The surface in question is a patch where loops meet a strand edge and the face of a helix. It belongs to a DUF3077 domain-containing protein from Pseudomonas, and an antibody Fv covers it. All structures and binding outcomes here are computed; nothing has been measured.

Target sequence: MTDQPELKTIGLTPAIYCADQPLFHVTRGVPLGDALAMASDFLFLAKKLNEDAAYATDTDRHSWAAHYLTAMSKAVVDDAVKVLTRDRKVAPMSKQAAEVEE

Starting binder, heavy then light chain: VH: DVQLQESGPGLVKPSQSLSLTCSVTGYSITSGNLWSWIRQFPGNKLEWMGYIDYQGGTQFNPSLKSRFSITRDTSKNQFFLKLNSVTTEDTATYYCTRDDDTDFGADFWGQGTSVTVSS VL: DIQLTQTTSSLSASLGDRVTISCRASQDLDDFLNWYQQKPDGTVKLLIYYATNLQSGVPSRFTASGSGRDYSLAISNLEQEDIATYFCQQAYEYPFTFGGGTKLEIK

Residues marked H: or L: belong to the binder's heavy or light chain; all others named are the target's. Numbering is sequential along each chain, not an antibody scheme.

What does the starting binder touch? The heavy chain's CDR-H2 meets the target's Asp20, Gln21, Pro22 and His25. Its CDR-H3 reaches Ile10, Leu12 and Lys82. The light chain gathers around Leu12, Arg28 and Arg86. The patch is thus part greasy and part strongly positive. This binder is the first incumbent, and each mutant is judged against the incumbent of its moment.

Problem: Is the mutant H:Gln59Glu (CDR-H2) plus H:Asp101Glu (CDR-H3) worth synthesizing, if the goal is a tighter predicted fit?

Solution: Probably not; predicted binding looks unchanged, and the incumbent stays. H:Gln59 packs against Pro22 and hydrogen-bonds His25. H:Glu59 keeps both and adds packing on His25. H:Glu101 rests on Lys82, as H:Asp101 does. With the old contacts preserved, a level result is unsurprising.

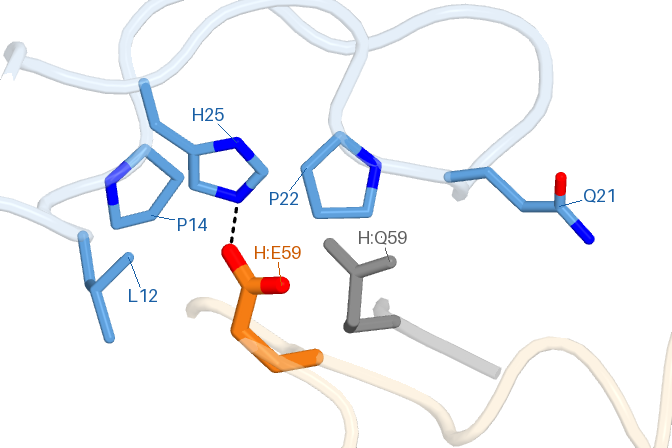
H:Gln59Glu, old side chain gray and new one orange, with the target's Leu12, Pro14, Gln21, Pro22 and His25 in blue. Here and below, any dashes link polar atoms that lie close in one sampled model; the description keeps to bonds found in a majority of the models.

Problem: Could L:Phe32Gly (CDR-L1) with L:Tyr92Pro (CDR-L3) strengthen the binder's predicted hold?

Solution: No, it is predicted to weaken it, so neither mutation is kept. L:Phe32 packs on Ile10 and Arg28; L:Tyr92 packs on Arg28 and hydrogen-bonds it through its backbone. The model cannot place either replacement reliably. A likely reason is the loss of two aromatic side chains beside Arg28, though the pair cannot be separated.

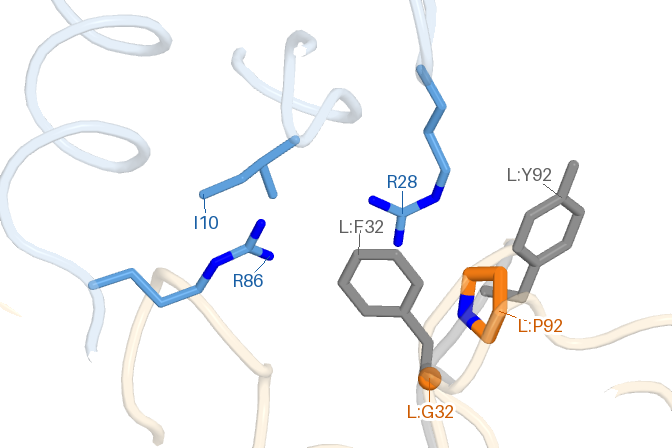
L:Tyr92Pro and L:Phe32Gly, laid onto the earlier pose, with the target's Ile10, Arg28 and Arg86.

Problem: Does H:Gln59Tyr (CDR-H2) together with L:Tyr50Gln (CDR-L2) make the predicted association less stable?

Solution: No, predicted stability is about the same, and the incumbent stands. H:Tyr59 still packs on Pro22 but loses the hydrogen bond to His25. L:Gln50 gives up L:Tyr50's packing on Arg86. Meanwhile L:Gln55 gains a hydrogen bond to Arg88, which may offset some of the loss.

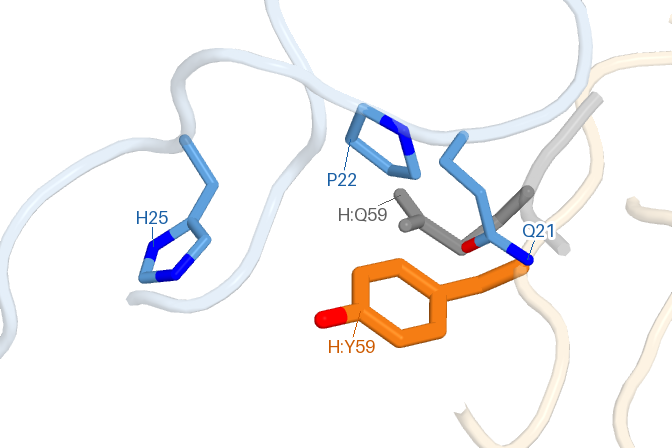
H:Gln59Tyr, with the target's Gln21, Pro22 and His25.

Problem: Assess whether H:Thr58Pro (CDR-H2) with L:Phe32Tyr (CDR-L1) is predicted to gain or lose affinity.

Solution: It likely gains affinity, by prediction, and this mutant becomes the incumbent. H:Thr58 hydrogen-bonds Gln21 and the backbone of Asp20. H:Pro58 instead packs on Tyr17 and Asp20, with a backbone hydrogen bond to Tyr17. L:Tyr32 leaves Ile10, stays on Arg28 and adds a hydrogen bond to Arg86. Tyrosine's hydroxyl plausibly helps there, but the two mutations share the credit.

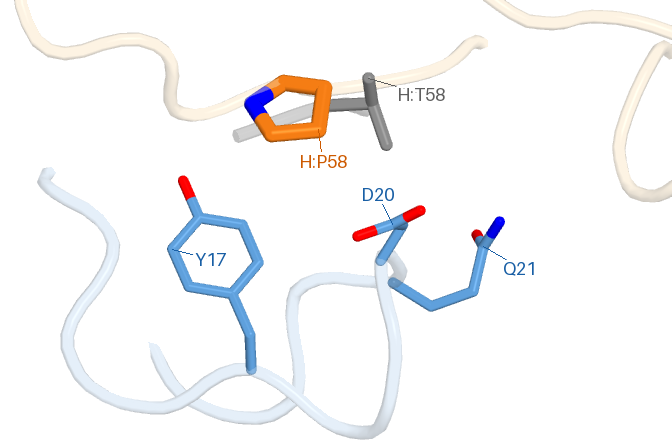
H:Thr58Pro, with the target's Tyr17, Asp20 and Gln21.

Problem: Is H:Gly57Ser, next door in CDR-H2, worth synthesizing, if the goal is stronger predicted binding?

Solution: No, it is predicted to bind worse, and H:Gly57 remains. Glycine merely grazes Tyr17, while serine packs against it. More contact, then, but a poorer result: perhaps there is little room here for even a small side chain.

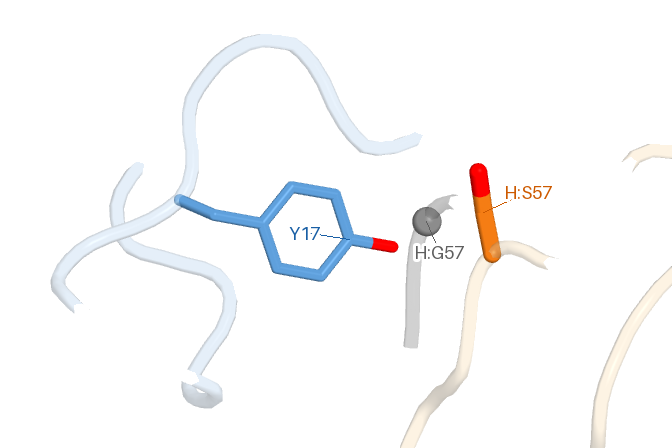
H:Gly57Ser, with the target's Tyr17.

Problem: Could a larger, charged side chain at that position, H:Gly57Glu, combined with L:Asp31Gly (CDR-L1), boost predicted binding?

Solution: No, binding is predicted to fall, and both mutations are dropped. H:Glu57 packs on Tyr17, and L:Tyr32 gains a hydrogen bond to Arg28. Position L:31 has no steady target contact before or after. Crowding at H:57 could again be the cause, but L:Asp31Gly is not ruled out.

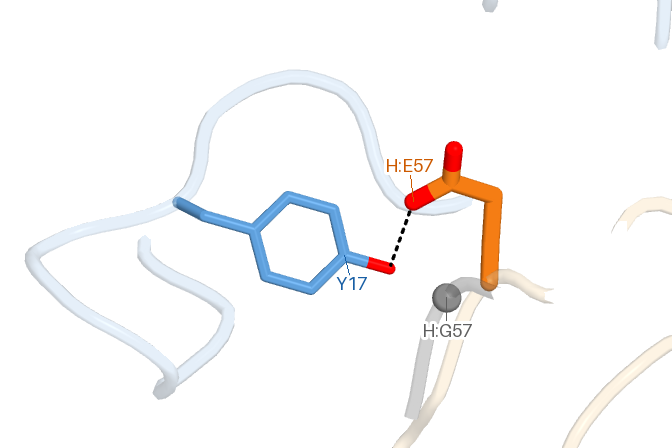
H:Gly57Glu, with the target's Tyr17.

Problem: Does H:Asp101Gly (CDR-H3) make the predicted association less stable?

Solution: Yes, the complex is predicted to be less stable, so H:Asp101 stays. Aspartate packs on Lys82; glycine only just reaches it. The mutation stands alone, and the probable reason is simple: a negative side chain beside a positive lysine has gone.

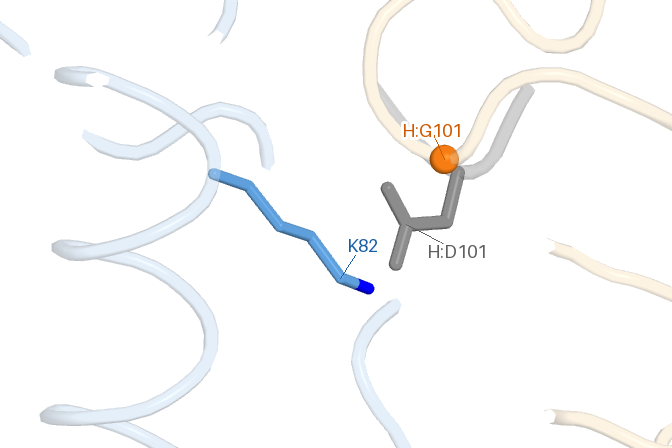
H:Asp101Gly, with the target's Lys82.

Problem: Assess whether H:Tyr51Ile with H:Gly57Val, both in CDR-H2, is predicted to gain or lose affinity.

Solution: It likely loses affinity, by prediction, and the incumbent holds. H:Tyr51 has only a light touch on Leu12, and isoleucine has no steady contact. H:Val57 packs on Pro14 and Tyr17. The pose shifts, however, costing H:Pro58 its packing on Tyr17 and H:Gln55 its hydrogen bond to Lys74. Valine's bulk may contribute, though the two mutations are not separated.

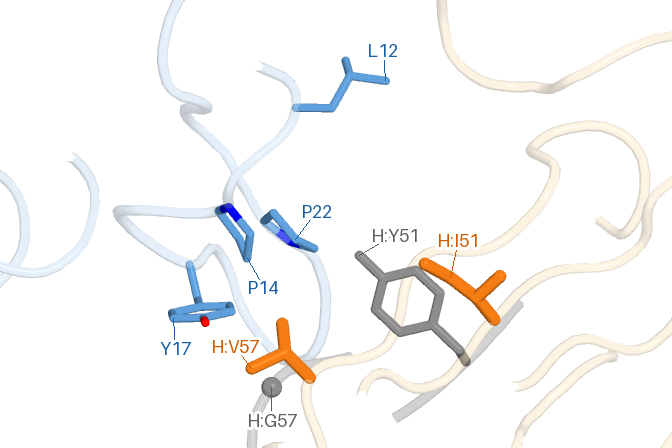
H:Gly57Val and H:Tyr51Ile, with the target's Leu12, Pro14, Tyr17 and Pro22.

Problem: Is L:Tyr92Glu with L:Phe96Tyr, both in CDR-L3, worth synthesizing, if the goal is a firmer predicted complex?

Solution: No, the prediction is weaker binding, and neither is carried forward. The backbone hydrogen bond from L:92 to Arg28 survives, and L:Glu92 even adds a salt bridge there. L:Tyr96, though, hardly meets Leu12, where L:Phe96 packs. H:Phe104 also moves from Leu12 to Ile10. Lost greasy contact at Leu12 may outweigh the new charge pair.

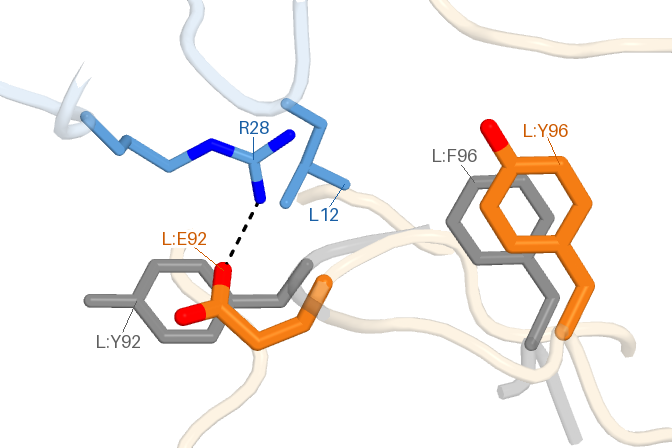
L:Tyr92Glu and L:Phe96Tyr, with the target's Leu12 and Arg28.

Problem: Could H:Phe104Arg (CDR-H3), which trades an aromatic ring for a positive charge, boost predicted binding?

Solution: Yes, a boost is predicted, and this mutant is the new incumbent. H:Phe104 packs on Leu12. H:Arg104 packs on Arg86, a like charge close by, but forms a salt bridge with Asp87. The pose shifts: H:Asp100 exchanges Lys89 for Arg86 as its salt-bridge partner, and H:Gln55 gains a hydrogen bond to Asp78. The Asp87 pairing is the likeliest help.

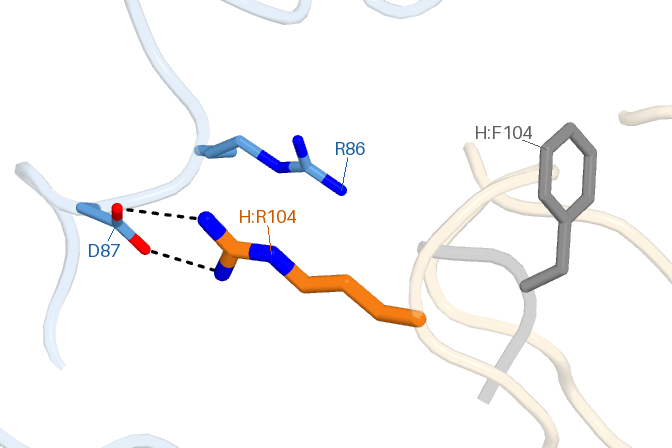
H:Phe104Arg, the old binder laid onto the new pose, with the target's Arg86 and Asp87.

Problem: Does H:Asp101Glu, now alone and against this incumbent, make the predicted association less stable?

Solution: Yes, much less stable, according to the prediction, and the mutation is rejected. H:Asp101 packs on Ile10 and Lys82 and forms a salt bridge with Lys82; H:Glu101 keeps only the packing on Lys82. The pose shifts, and H:Asp100 loses its salt bridge to Arg86. The charge is unchanged, so the extra length is the probable culprit.

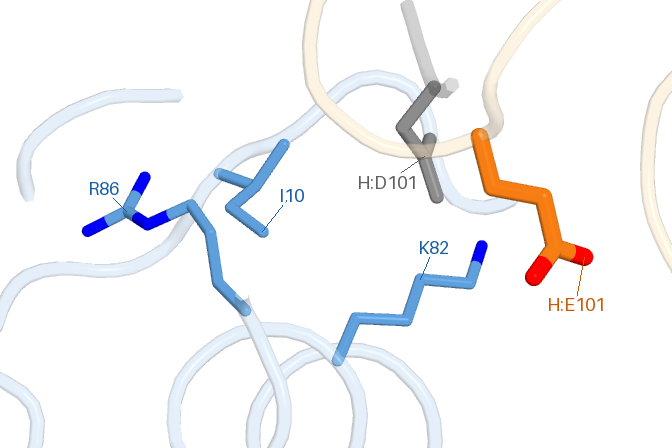
H:Asp101Glu, with the target's Ile10, Lys82 and Arg86.

Problem: Assess whether H:Gln59Glu together with H:Asp101Glu is predicted to gain or lose affinity against this incumbent.

Solution: It likely loses affinity, by prediction, and the incumbent remains. H:Glu59 keeps the hydrogen bond to His25 and packs on Pro22 and His25. H:Glu101 retains the Lys82 salt bridge this time but leaves Ile10. H:Asp100 again loses Arg86, and H:Gln55 loses Asp78. The same pair looked neutral on the starting binder, so context matters.

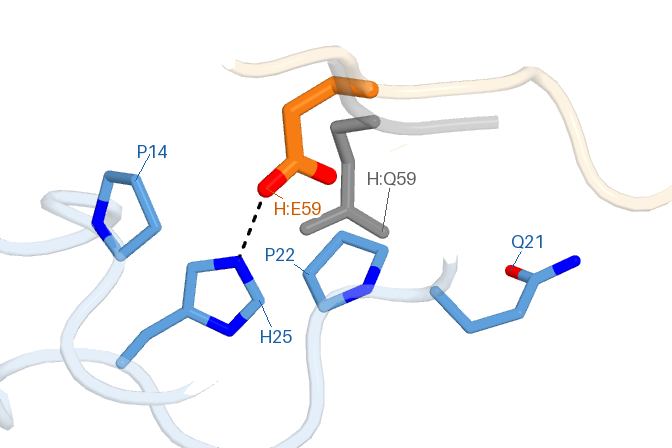
H:Gln59Glu, with the target's Pro14, Gln21, Pro22 and His25.

Problem: Is H:Gln59Glu with H:Thr102Ser (CDR-H3) worth synthesizing, if the goal is higher predicted affinity?

Solution: No, it is predicted to bind far worse, so both are discarded. H:Thr102 packs on Leu12 and hydrogen-bonds Arg28 and the backbone of Gly11. H:Ser102 packs on Lys82 and Arg86 instead. In the shifted pose H:Arg104 nears Lys82, where like charges should repel. H:Glu59 still bonds His25, but the blame cannot be assigned for certain.

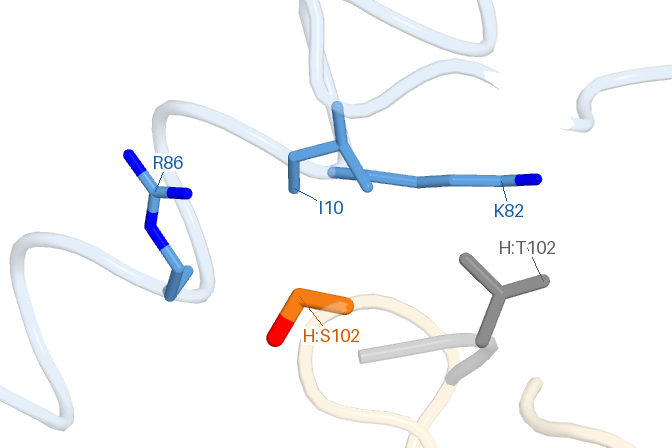
H:Thr102Ser, the old binder laid onto the new pose, with the target's Ile10, Lys82 and Arg86.

Problem: Could arginine at two sites, H:Pro58Arg and L:Tyr32Arg, boost predicted binding?

Solution: No, a large loss is predicted, and neither is kept. H:Pro58 packs on Tyr17 and Asp20, and L:Tyr32 on Arg28. Neither arginine is placed with confidence. At L:32, a positive charge facing Arg28 is a plausible problem; the share due to H:58 is unknown.

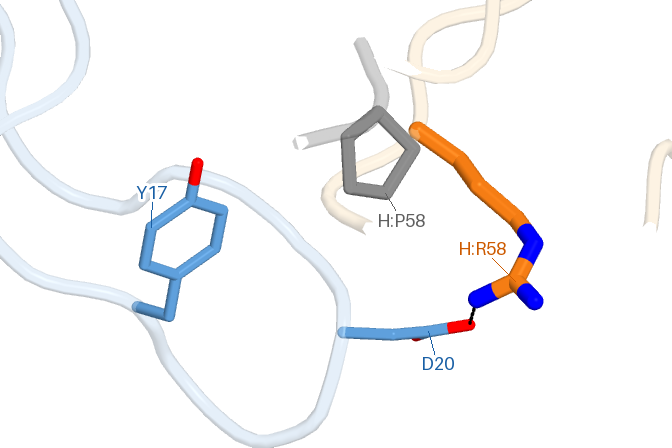
H:Pro58Arg, with the target's Tyr17 and Asp20.

Problem: Does H:Asp100Tyr (CDR-H3) with L:Tyr94Val (CDR-L3) make the predicted association less stable?

Solution: Yes, far less stable, as modelled, and the incumbent survives. H:Asp100 has a salt bridge to Arg86, which H:Tyr100 can only brush. L:Tyr94 packs on Leu12 and His25 and hydrogen-bonds Leu12's backbone; L:Val94 has no steady contact. Losing a charge pair and an aromatic anchor together probably explains the size of the drop.

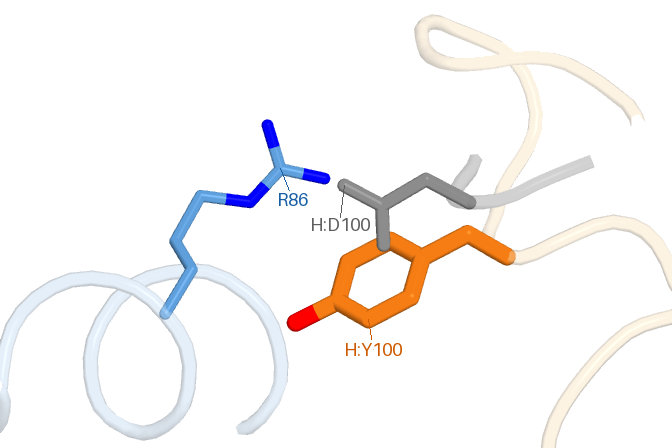
H:Asp100Tyr, with the target's Arg86.

Problem: Assess whether H:Phe60Asn (CDR-H2) with L:Tyr92Ser (CDR-L3) is predicted to gain or lose affinity.

Solution: It likely gains affinity, by prediction, and becomes the incumbent. Yet contacts thin out. H:Phe60 only skims Asp20 and Gln21, and H:Asn60 has no steady contact. L:Ser92 grazes Leu12 and Arg28, without L:Tyr92's backbone hydrogen bond to Arg28. The contacts do not explain the gain, nor which mutation brings it.

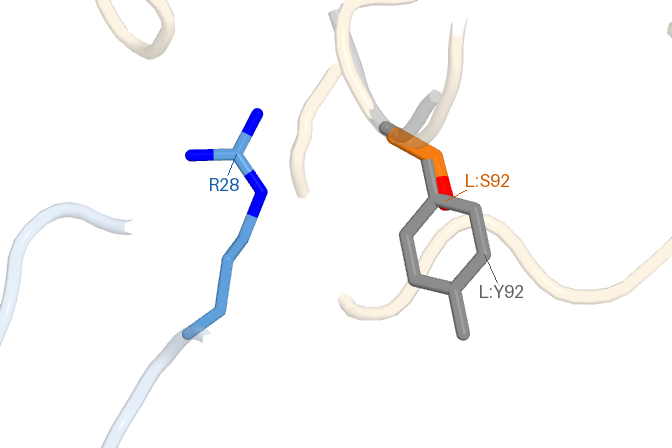
L:Tyr92Ser, with the target's Arg28.

Problem: Is H:Gln59Glu with L:Ser92Tyr, which restores the earlier tyrosine, worth synthesizing, if the goal is a better predicted binder?

Solution: No, it is expected to bind worse, and the incumbent is unchanged. L:Tyr92 regains its backbone hydrogen bond to Arg28, while H:Glu59 keeps His25 and adds packing on Pro22. More contacts again fail to bring a better prediction, and the contacts do not say why.

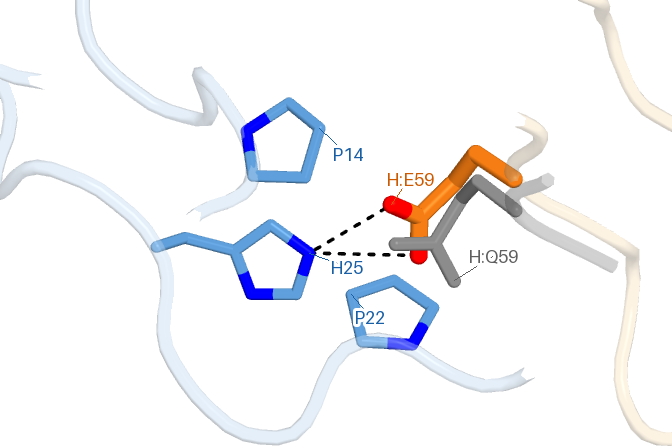
H:Gln59Glu, with the target's Pro14, Pro22 and His25.

The overall best is therefore the mutant with H:Phe60Asn and L:Tyr92Ser, built on H:Thr58Pro, L:Phe32Tyr and H:Phe104Arg. It is predicted to bind far better than the starting binder, with moderate confidence in its modelled interface.

Overall best binder, heavy then light chain: VH: DVQLQESGPGLVKPSQSLSLTCSVTGYSITSGNLWSWIRQFPGNKLEWMGYIDYQGGPQNNPSLKSRFSITRDTSKNQFFLKLNSVTTEDTATYYCTRDDDTDRGADFWGQGTSVTVSS VL: DIQLTQTTSSLSASLGDRVTISCRASQDLDDYLNWYQQKPDGTVKLLIYYATNLQSGVPSRFTASGSGRDYSLAISNLEQEDIATYFCQQASEYPFTFGGGTKLEIK

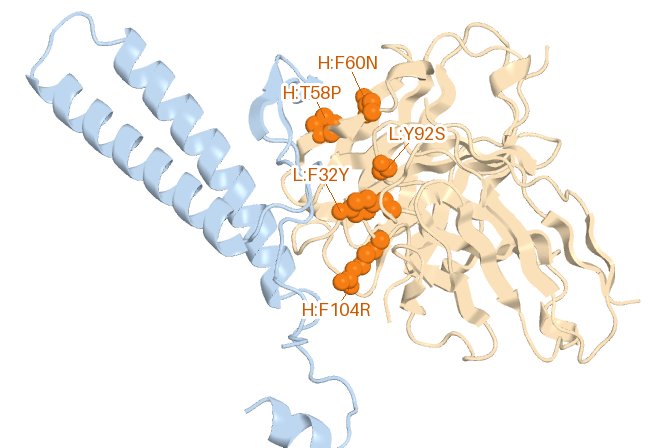
The whole complex, target pale blue and binder pale orange, with side chains that differ from the start as orange spheres.

What does this target want from a binder? The predictions favor acidic side chains in CDR-H3 facing Lys82 and Arg86: H:Asp100 and H:Asp101. Removing the acid at H:101 costs predicted affinity, and so does lengthening it once H:Arg104 is present. They favor H:Arg104, the clearest single gain, beside Asp87. They favor H:Thr102 near Gly11, Leu12 and Arg28, although serine was tried only in company.

In CDR-H2, they favor a bare glycine at H:57, since every side chain tried there accompanies a loss, and proline at H:58 by Tyr17 and Asp20. H:Gln59 suits His25; glutamate there never accompanies a gain, but it is never tested alone.

On the light chain, they favor aromatic side chains: L:Tyr32 at Arg28, and L:Tyr94 and L:Phe96 at Leu12. Small L:Ser92 appears in the best design, though its own contribution is unproven. What to avoid, with due doubt for paired mutations, is bulk at H:57, arginine at H:58 or L:32, and the assumption that more contacts mean stronger predicted binding.